The target is the nerve myoglobin of the marine worm Aphrodita. The site is mostly helical, with an aromatic patch of phenylalanines and a tyrosine bordered by histidines and charged side chains.

Target sequence: MAGLSGADIAVIRSTWAKVQGSGSATDIGRSIFIKFFELDPAAQNEFPCKGESLAALKTNVLLGQHGAKFMEYITTAVNGLDDYAGKAHGPLTELGSRHKTRGTTPANFGKAGEALLAILASVVGGDFTPAAKDAWTKVYNTISSTMQAAL

Starting minibinder: SAREEREEALERVRERLERLIRRMGYPRPKRIGLAVFMGLDSYEIEFPEEPSEEDKEEIAERLEEIFDEVFEEAARRR

Predicted structure:
């Protein structure tokens, strides 16, 4: 795991636990994708919610399911940080492989990472220190690389 | 275009899902929502007559397979 210390793992797990405790995976995941569409409005055209207001998106069922799946991938990575090669790399590669034939290039992984960090900052608050942000940036870059290699 | 190819593939997924539901003995769904975005699949099915929990589980498993089959076929055509 590139540059990830034991202290990094500890802060990632504590902050992720705060996020998971703040609401359902569906609601939290929906918030992440809504933030993503705020950061990259053109991406909303690629999801079957084109033209929906941000208020309507808060109850969009398909977006909630997408969000919950995204949360599941992040949780898998977080739970396997102590042995990424043994615990996380395989499941994330397998999940990425099942979807690699979907024909969508993951050009917006950077924006998804920004959205994730924004939601973490919002939910975690003062405990989302610069050190926490740096640790999460490393983890997301690794998750993103794992997923992109499987596509 | 890639968007058009994705939409065509999703229509094939819908057709296969409708056939599966009919073969299991259920009426045609009132609405089927399907999405593929950033490599993830999602669906919503509004049934006029709710299937048993066991049948809903089978539909979900088969739908996952249908997504894979259809998009693998589409990828081979590129």
């Amino acid at each position: 795991m590139a540059g990830l210390s034991g202290a990094d793992i500890a802060v990632i797990r504590s902050t992720w636990a705060k996020v998971q405790g703040s609401g359902s995976a569906t609601d939290i995941g929906r918030s992440i994708f809504i933030k993503f569409f705020e950061l990259d409005p053109a991406a909303q055209n690629e999801f079957p919610c084109k033209g929906e207001s941000l208020a309507a998106l808060k109850t969009n069922v398909l977006l909630g399911q997408h969000g919950a799946k995204f949360m599941e991938y992040i949780t898998t990575a977080v739970n396997g940080l102590d042995d990424y090669a043994g615990k996380a790399h395989g499941p994330l590669t397998e999940l990425g492989s099942r979807h690699k034939t979907r024909g969508t290039t993951p050009a917006n992984f950077g924006k998804a990472g920004e959205a994730l960090l924004a939601i973490l900052a919002s939910v975690v608050g003062g405990d989302f220190t610069p050190a926490a942000k740096d640790a999460w940036t490393k983890v997301y870059n690794t998750i993103s690389s794992t997923m992109q290699a499987a596509l | 275009s890639a968007r058009e190819e994705r939409e065509e593939a999703l229509e094939r997924v819908r057709e296969r899902l409708e056939r599966l539901i009919r073969r299991m003995g259920y009426p045609r769904p009132k609405r089927i929502g399907l999405a593929v975005f950033m490599g993830l699949d999602s669906y919503e099915i509004e049934f006029p007559e709710e299937p048993s929990e066991e049948d809903k589980e089978e539909i979900a498993e088969r739908l996952e397979e249908i997504f894979d089959e259809v998009f693998e076929e589409a990828a081979r055509r590129r």

All structures and effects here come from computer prediction, and none has been confirmed by experiment.

The binder starts with two strands and their connecting loop, residues 35 to 44, lying against the site. Its Phe37 meets the target's Phe33, Phe36, Phe37 and Phe47, while its helices add salt bridges. Every swap is in the binder and is made on the running best.

Round 1 pairs L34W with D41E. Leu34 only grazes the target's Pro48 and Leu62, while Asp41 makes a backbone hydrogen bond to target Lys69 and a salt bridge to Arg102. Predicted affinity decreases sharply, and no reliable complex emerges. The bulky indole or the longer acid could be responsible.

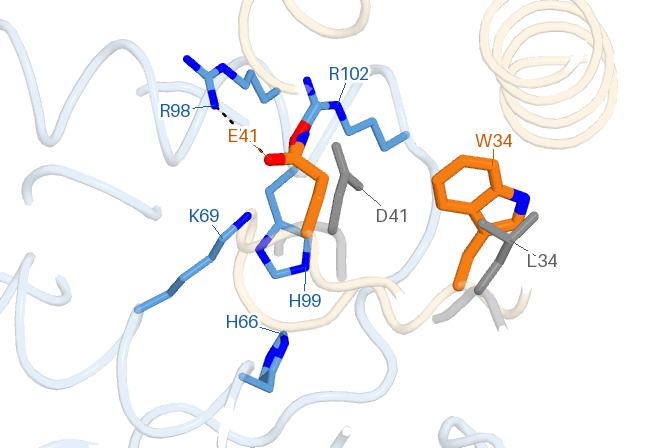
D41E and L34W with target His66, Lys69 and Arg102, showing old side chains in gray, new ones in orange and the target's in blue. In every panel, a dashed line is a polar contact in that particular model; the text goes by what most predictions agree on, which may be fewer bonds.

Round 2 is R6K, in the first helix, where Arg6 forms a salt bridge with target Glu46. Computed binding is about unchanged, so the running best stays. Lysine hydrogen-bonds to the backbone of Glu46 instead, apparently a fair exchange.

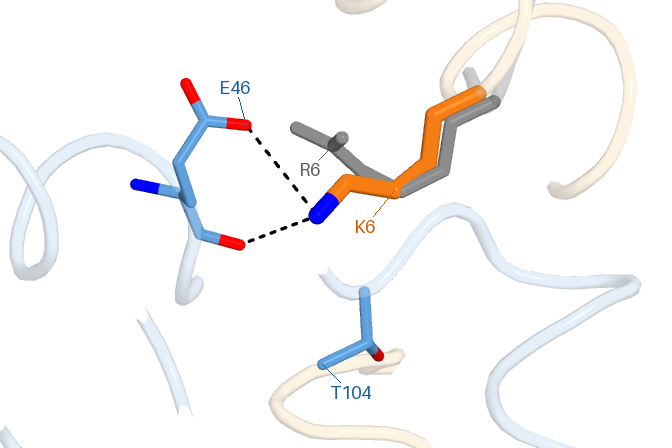
R6K with target Glu46 and Thr104.

Round 3 tries R3E in the same helix, where Arg3 just brushes target Asn45. The reversal is predicted to be harmless, but is not kept. Glu3 pairs with target Lys50 and binder Arg78 bonds to the backbone of target Thr101, while the Arg6 salt bridge disappears. These changes may cancel.

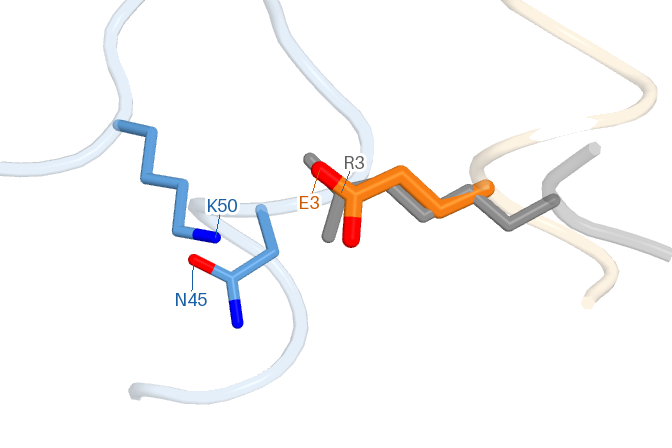
R3E with target Asn45 and Lys50.

Round 4 makes S42T on the second strand. Ser42 rests against target Gln65 and His66 and hydrogen-bonds to the histidine. The variant ranks about level and is set aside. Threonine keeps a bond to His66 and reaches target Leu62, though neighboring backbone bonds and the salt bridge from binder Glu64 to target Arg98 are lost. There seems to be room for a methyl group.

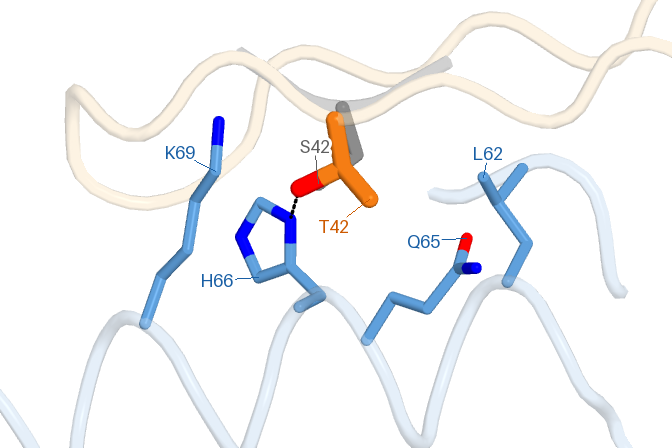
S42T with target Leu62, Gln65 and His66.

Round 5 combines S42N, at that same His66 contact, with A75T in the second helix, where Ala75 touches target Thr101. Predicted affinity is lower. Asn42 makes no hydrogen bond to His66, Thr75 bonds to target His99, and the binder shifts, costing its Phe37 some contacts. Either swap could drive the movement.

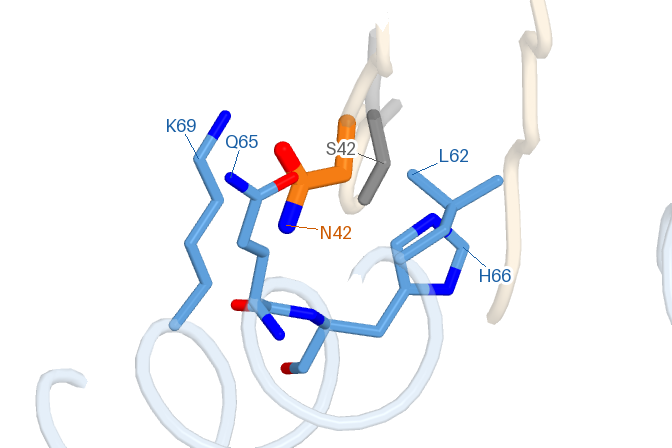
S42N with target Leu62, Gln65, His66 and Lys69.

Round 6 brings L34R and E64Q, replacing the leucine beside target Pro48 and the glutamate paired with target Arg98. Computed binding goes down steeply, leaving no trustworthy placement. A new charge near nonpolar residues and a lost salt bridge are both candidates, although round 4 lost that bridge at no net cost.

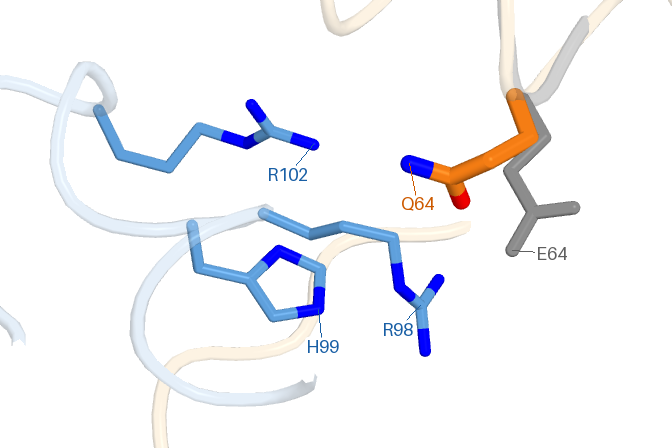
E64Q laid onto the earlier design's pose, with target Arg98, His99 and Arg102.

Round 7 is S42W alone, replacing the small hydroxyl side chain against target Gln65 and His66. It is predicted to be very harmful, and the binder's position becomes uncertain. An indole probably cannot fit where the strand runs so close to the target helix.

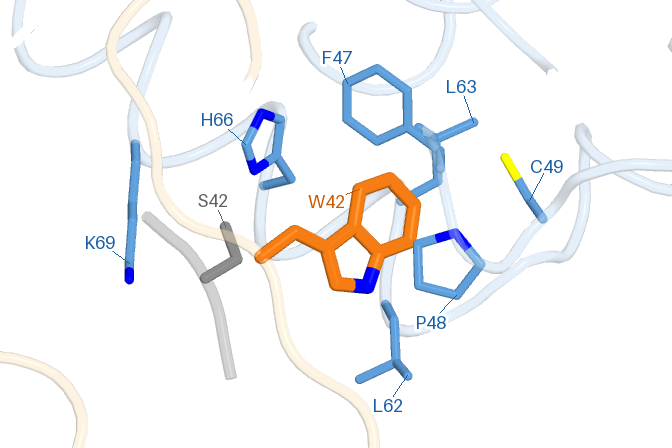
S42W with target Phe47, Leu62, His66 and Lys69.

Round 8 joins E44A and F71K. Glu44, on the second strand, lies against target Val61, and Phe71, in the second helix, against target Arg102. The pair ranks far lower, without a dependable complex. Alanine offers less surface, and lysine would put positive charge beside an arginine, so either might hurt.

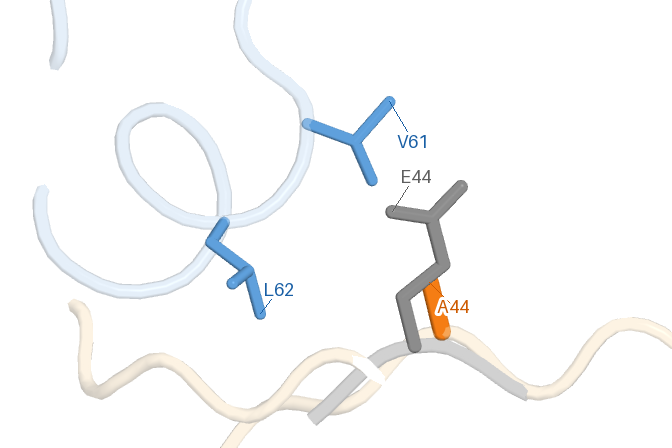
E44A laid onto the earlier design's pose, with target Val61 and Leu62.

In round 9 the swap is A35R, on the first strand, where the alanine's methyl meets target Phe47 and Pro48. Predicted affinity falls a long way, and no clear binding mode remains. This nonpolar spot likely has no room for a long, charged side chain.

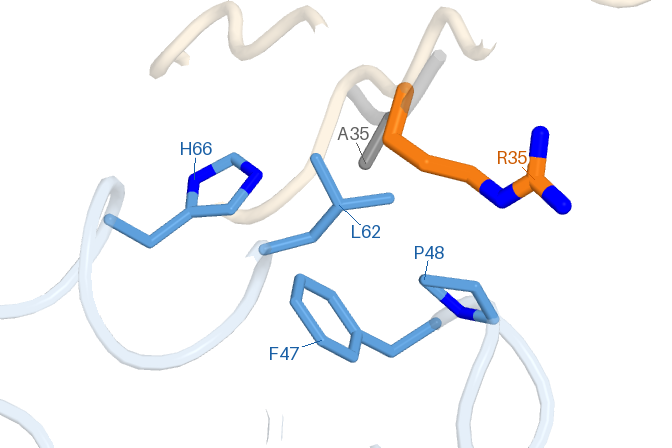
A35R with target Phe47, Pro48 and Leu62.

Round 10 makes M38G and L40I. Met38, in the loop, touches target Phe36, Asn108 and Phe109; Leu40 sits against target His66, Lys69, Phe70 and Tyr73. Predicted affinity increases greatly, and this becomes the running best.

Gly38 gives up the side-chain contacts but makes backbone hydrogen bonds to target His99 and Thr104, while binder Gly39 gains one to Arg98. Ile40 keeps leucine's neighbors, minus a backbone bond to His66. Binder Arg6 now bonds to the backbone of target Gly103, and the Glu64 salt bridge goes. Glycine may let the loop turn more snugly, and branched isoleucine suits a strand, but the credit cannot be divided.

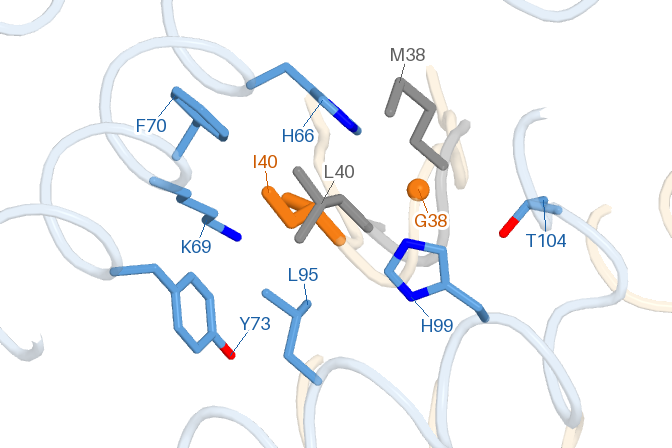
M38G and L40I with target His66, Phe70, Tyr73, His99 and Thr104.

Round 11 adds V36T on the first strand, where Val36 contacts target Arg102 and Thr104. The swap is predicted to be helpful and joins the running best, which now carries V36T, M38G and L40I. Thr36 still touches Arg102, but the loop loses its bonds to Thr104, so the contacts do not explain the gain. Perhaps a polar group of valine's shape is more comfortable beside arginine.

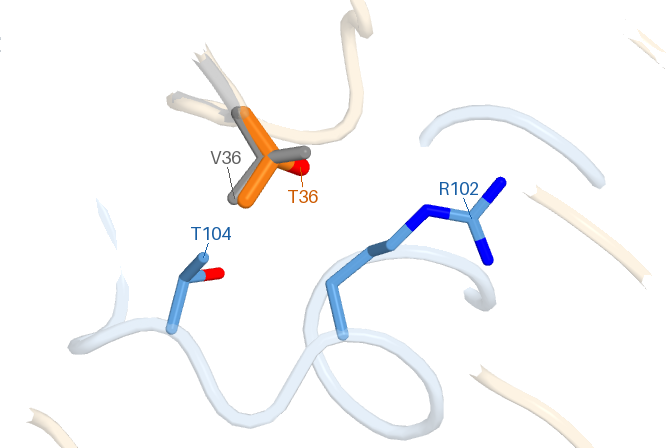
V36T with target Arg102 and Thr104.

Round 12 tests D41W with Y43N. Asp41 still engages target Lys69 and Arg102, and Tyr43 lies against target Gln65, bonding to it through the backbone. Computed binding drops heavily, with no credible docking. Losing the acid or trimming away the tyrosine ring could each contribute.

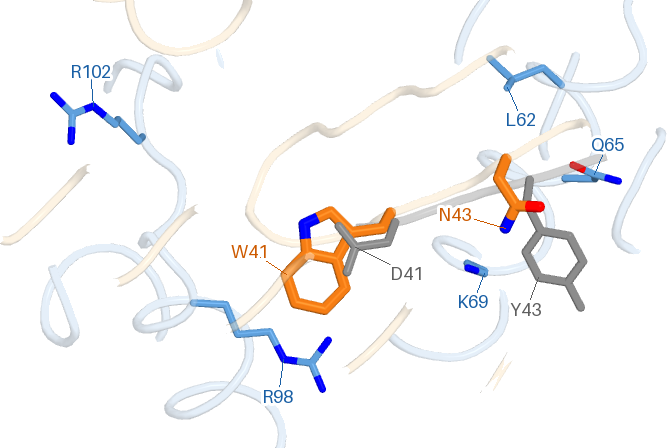
D41W and Y43N with target Gln65, Lys69 and Arg102.

Round 13 changes only the aspartate paired with target Arg102, using D41F. Predicted affinity is much lower, and the binder cannot be placed reliably. A ring cannot make that salt bridge and takes more space, which suggests this basic patch prefers a compact acid.

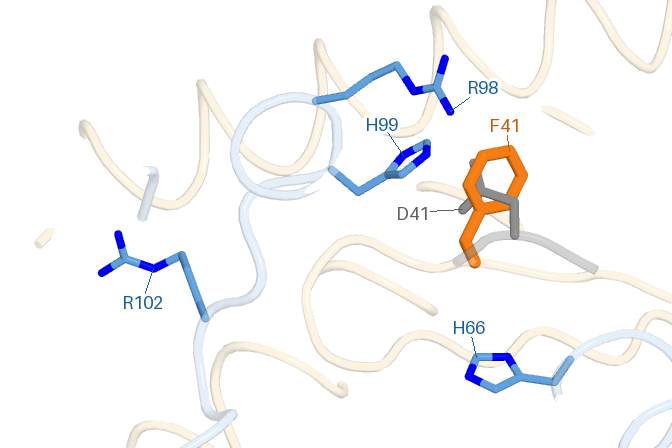
D41F with target Arg98, His99 and Arg102.

Round 14 couples A35V with F37E. Ala35 touches target Phe47, Pro48 and Leu62, and binder Phe37 nestles in the target's phenylalanine cluster beside Glu46. The design ranks far lower and yields no convincing complex. Valine may crowd its spot, while glutamate would bring charge into a greasy pocket.

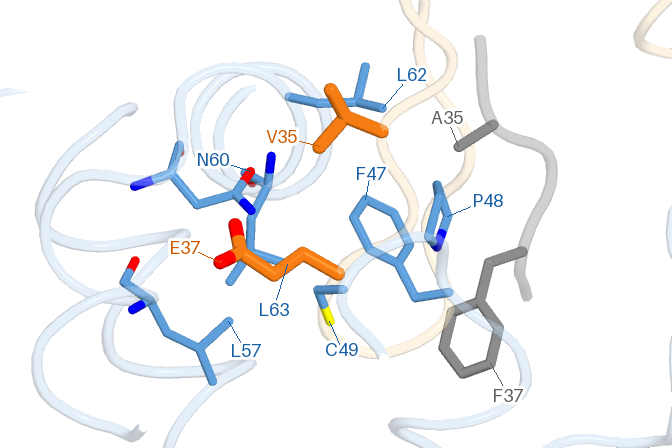
A35V and F37E laid onto the earlier design's pose, with target Phe47, Pro48 and Leu62.

Round 15 puts G39R in the loop, where Gly39 makes its backbone bond to target Arg98. Predicted affinity decreases drastically, and the arrangement is left unresolved. The turn may need glycine's flexibility, and an arginine would also face an already basic surface.

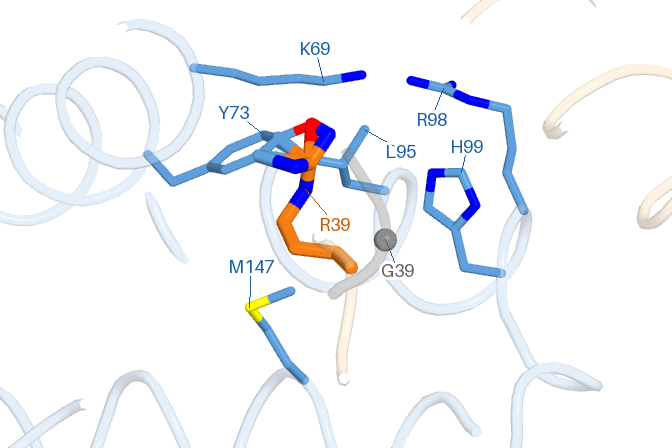
G39R with target Lys69, Tyr73, Arg98 and His99.

Round 16 is I40E plus E44K. Ile40 lies against target His66, Lys69, Phe70 and Tyr73, and Glu44 against target Val61 and Leu62. Together they are predicted to be severely harmful, with no well-defined complex. Burying an acid against aromatic rings is a plausible cause, though the charge reversal could matter too.

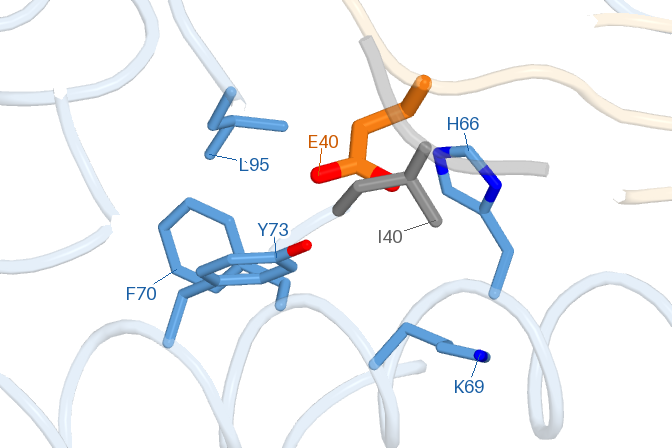
I40E with target His66, Lys69, Phe70 and Tyr73.

Round 17 takes I40F at that same patch with F71V, replacing the ring against target Arg102. Computed binding goes down sharply, and no placement can be trusted. Both residues stay hydrophobic, so shape may be the issue: too much bulk at 40, too little at 71, or both.

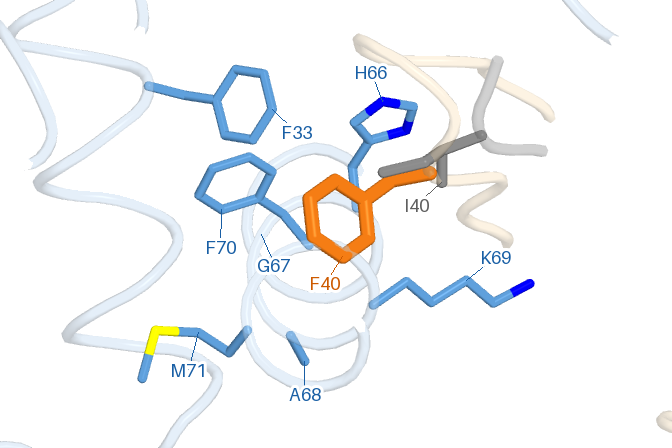
I40F laid onto the earlier design's pose, with target Phe33, His66, Lys69 and Phe70.

Round 18 combines R6Y and S42I. Arg6 pairs with target Glu46 and contacts Gly103 and Thr104, while Ser42 hydrogen-bonds to target His66. The result ranks much lower and lacks a reliable binding mode. The swaps remove a positive charge and a hydroxyl, both preserved by the tolerated lysine and threonine, so either loss could count.

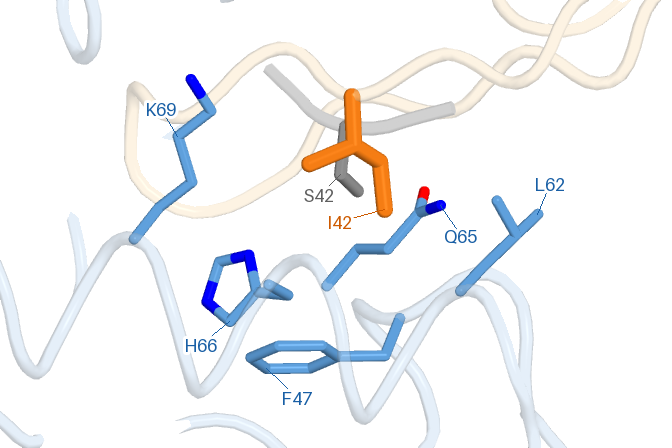
S42I with target Leu62, Gln65 and His66.

Round 19 tries F37E by itself, replacing the ring among the target's phenylalanines. Predicted affinity is plainly lower. Glu37 still touches target Phe47 but loses the other rings and sits near the like charge of Glu46, which probably explains the drop. Round 14 fell further, suggesting that A35V added harm there.

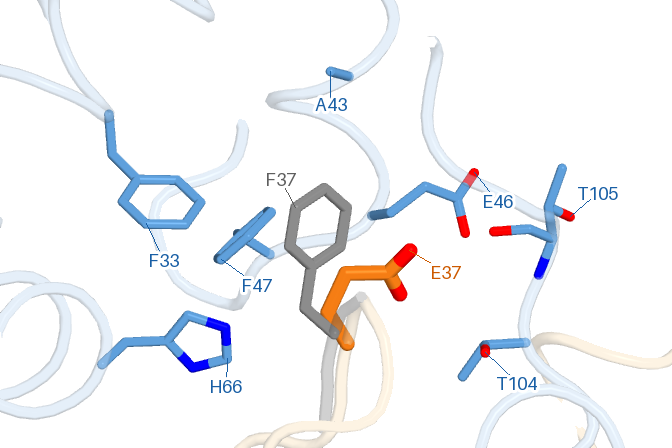
F37E with target Phe33, Glu46, Phe47 and His66.

The best design overall is the one from round 11, with V36T, M38G and L40I. Its predicted affinity is far higher than the start's, and its interface is modelled with confidence.

Final sequence: SAREEREEALERVRERLERLIRRMGYPRPKRIGLATFGGIDSYEIEFPEEPSEEDKEEIAERLEEIFDEVFEEAARRR

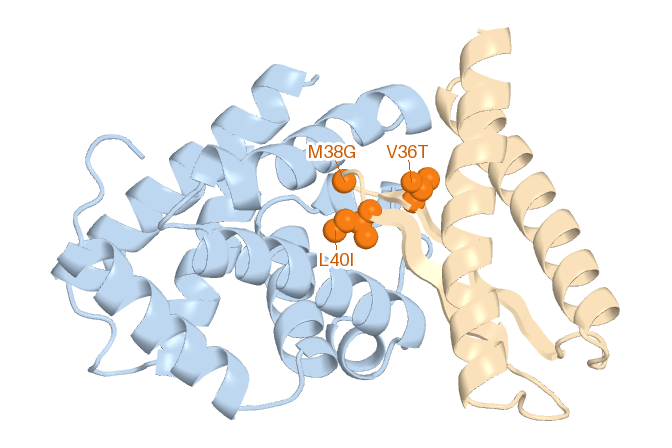
The whole final complex, with the target in pale blue, the binder in pale orange and side chains that differ from the start as orange spheres.

For this target, the predictions favor two closely fitted strands with an aromatic ring at binder position 37, in the phenylalanine cluster, and a medium aliphatic residue at 40, against target Phe70 and Tyr73. They favor glycines at 38 and 39, whose backbones bond to target His99 and Arg98, although Gly38 and Ile40 were only introduced together. Around these, the preferences are alanine at 35, threonine over valine at 36, aspartate at 41 for target Arg102, and serine or threonine at 42 for target His66.

Binder positions 3 and 6 tolerated glutamate and lysine, respectively, in the starting design. Glu44 and Phe71 are sensible to keep, though neither was changed alone. The predictions argue most clearly against large side chains at 35, 39, 41 and 42, and against an acid in place of the ring at 37.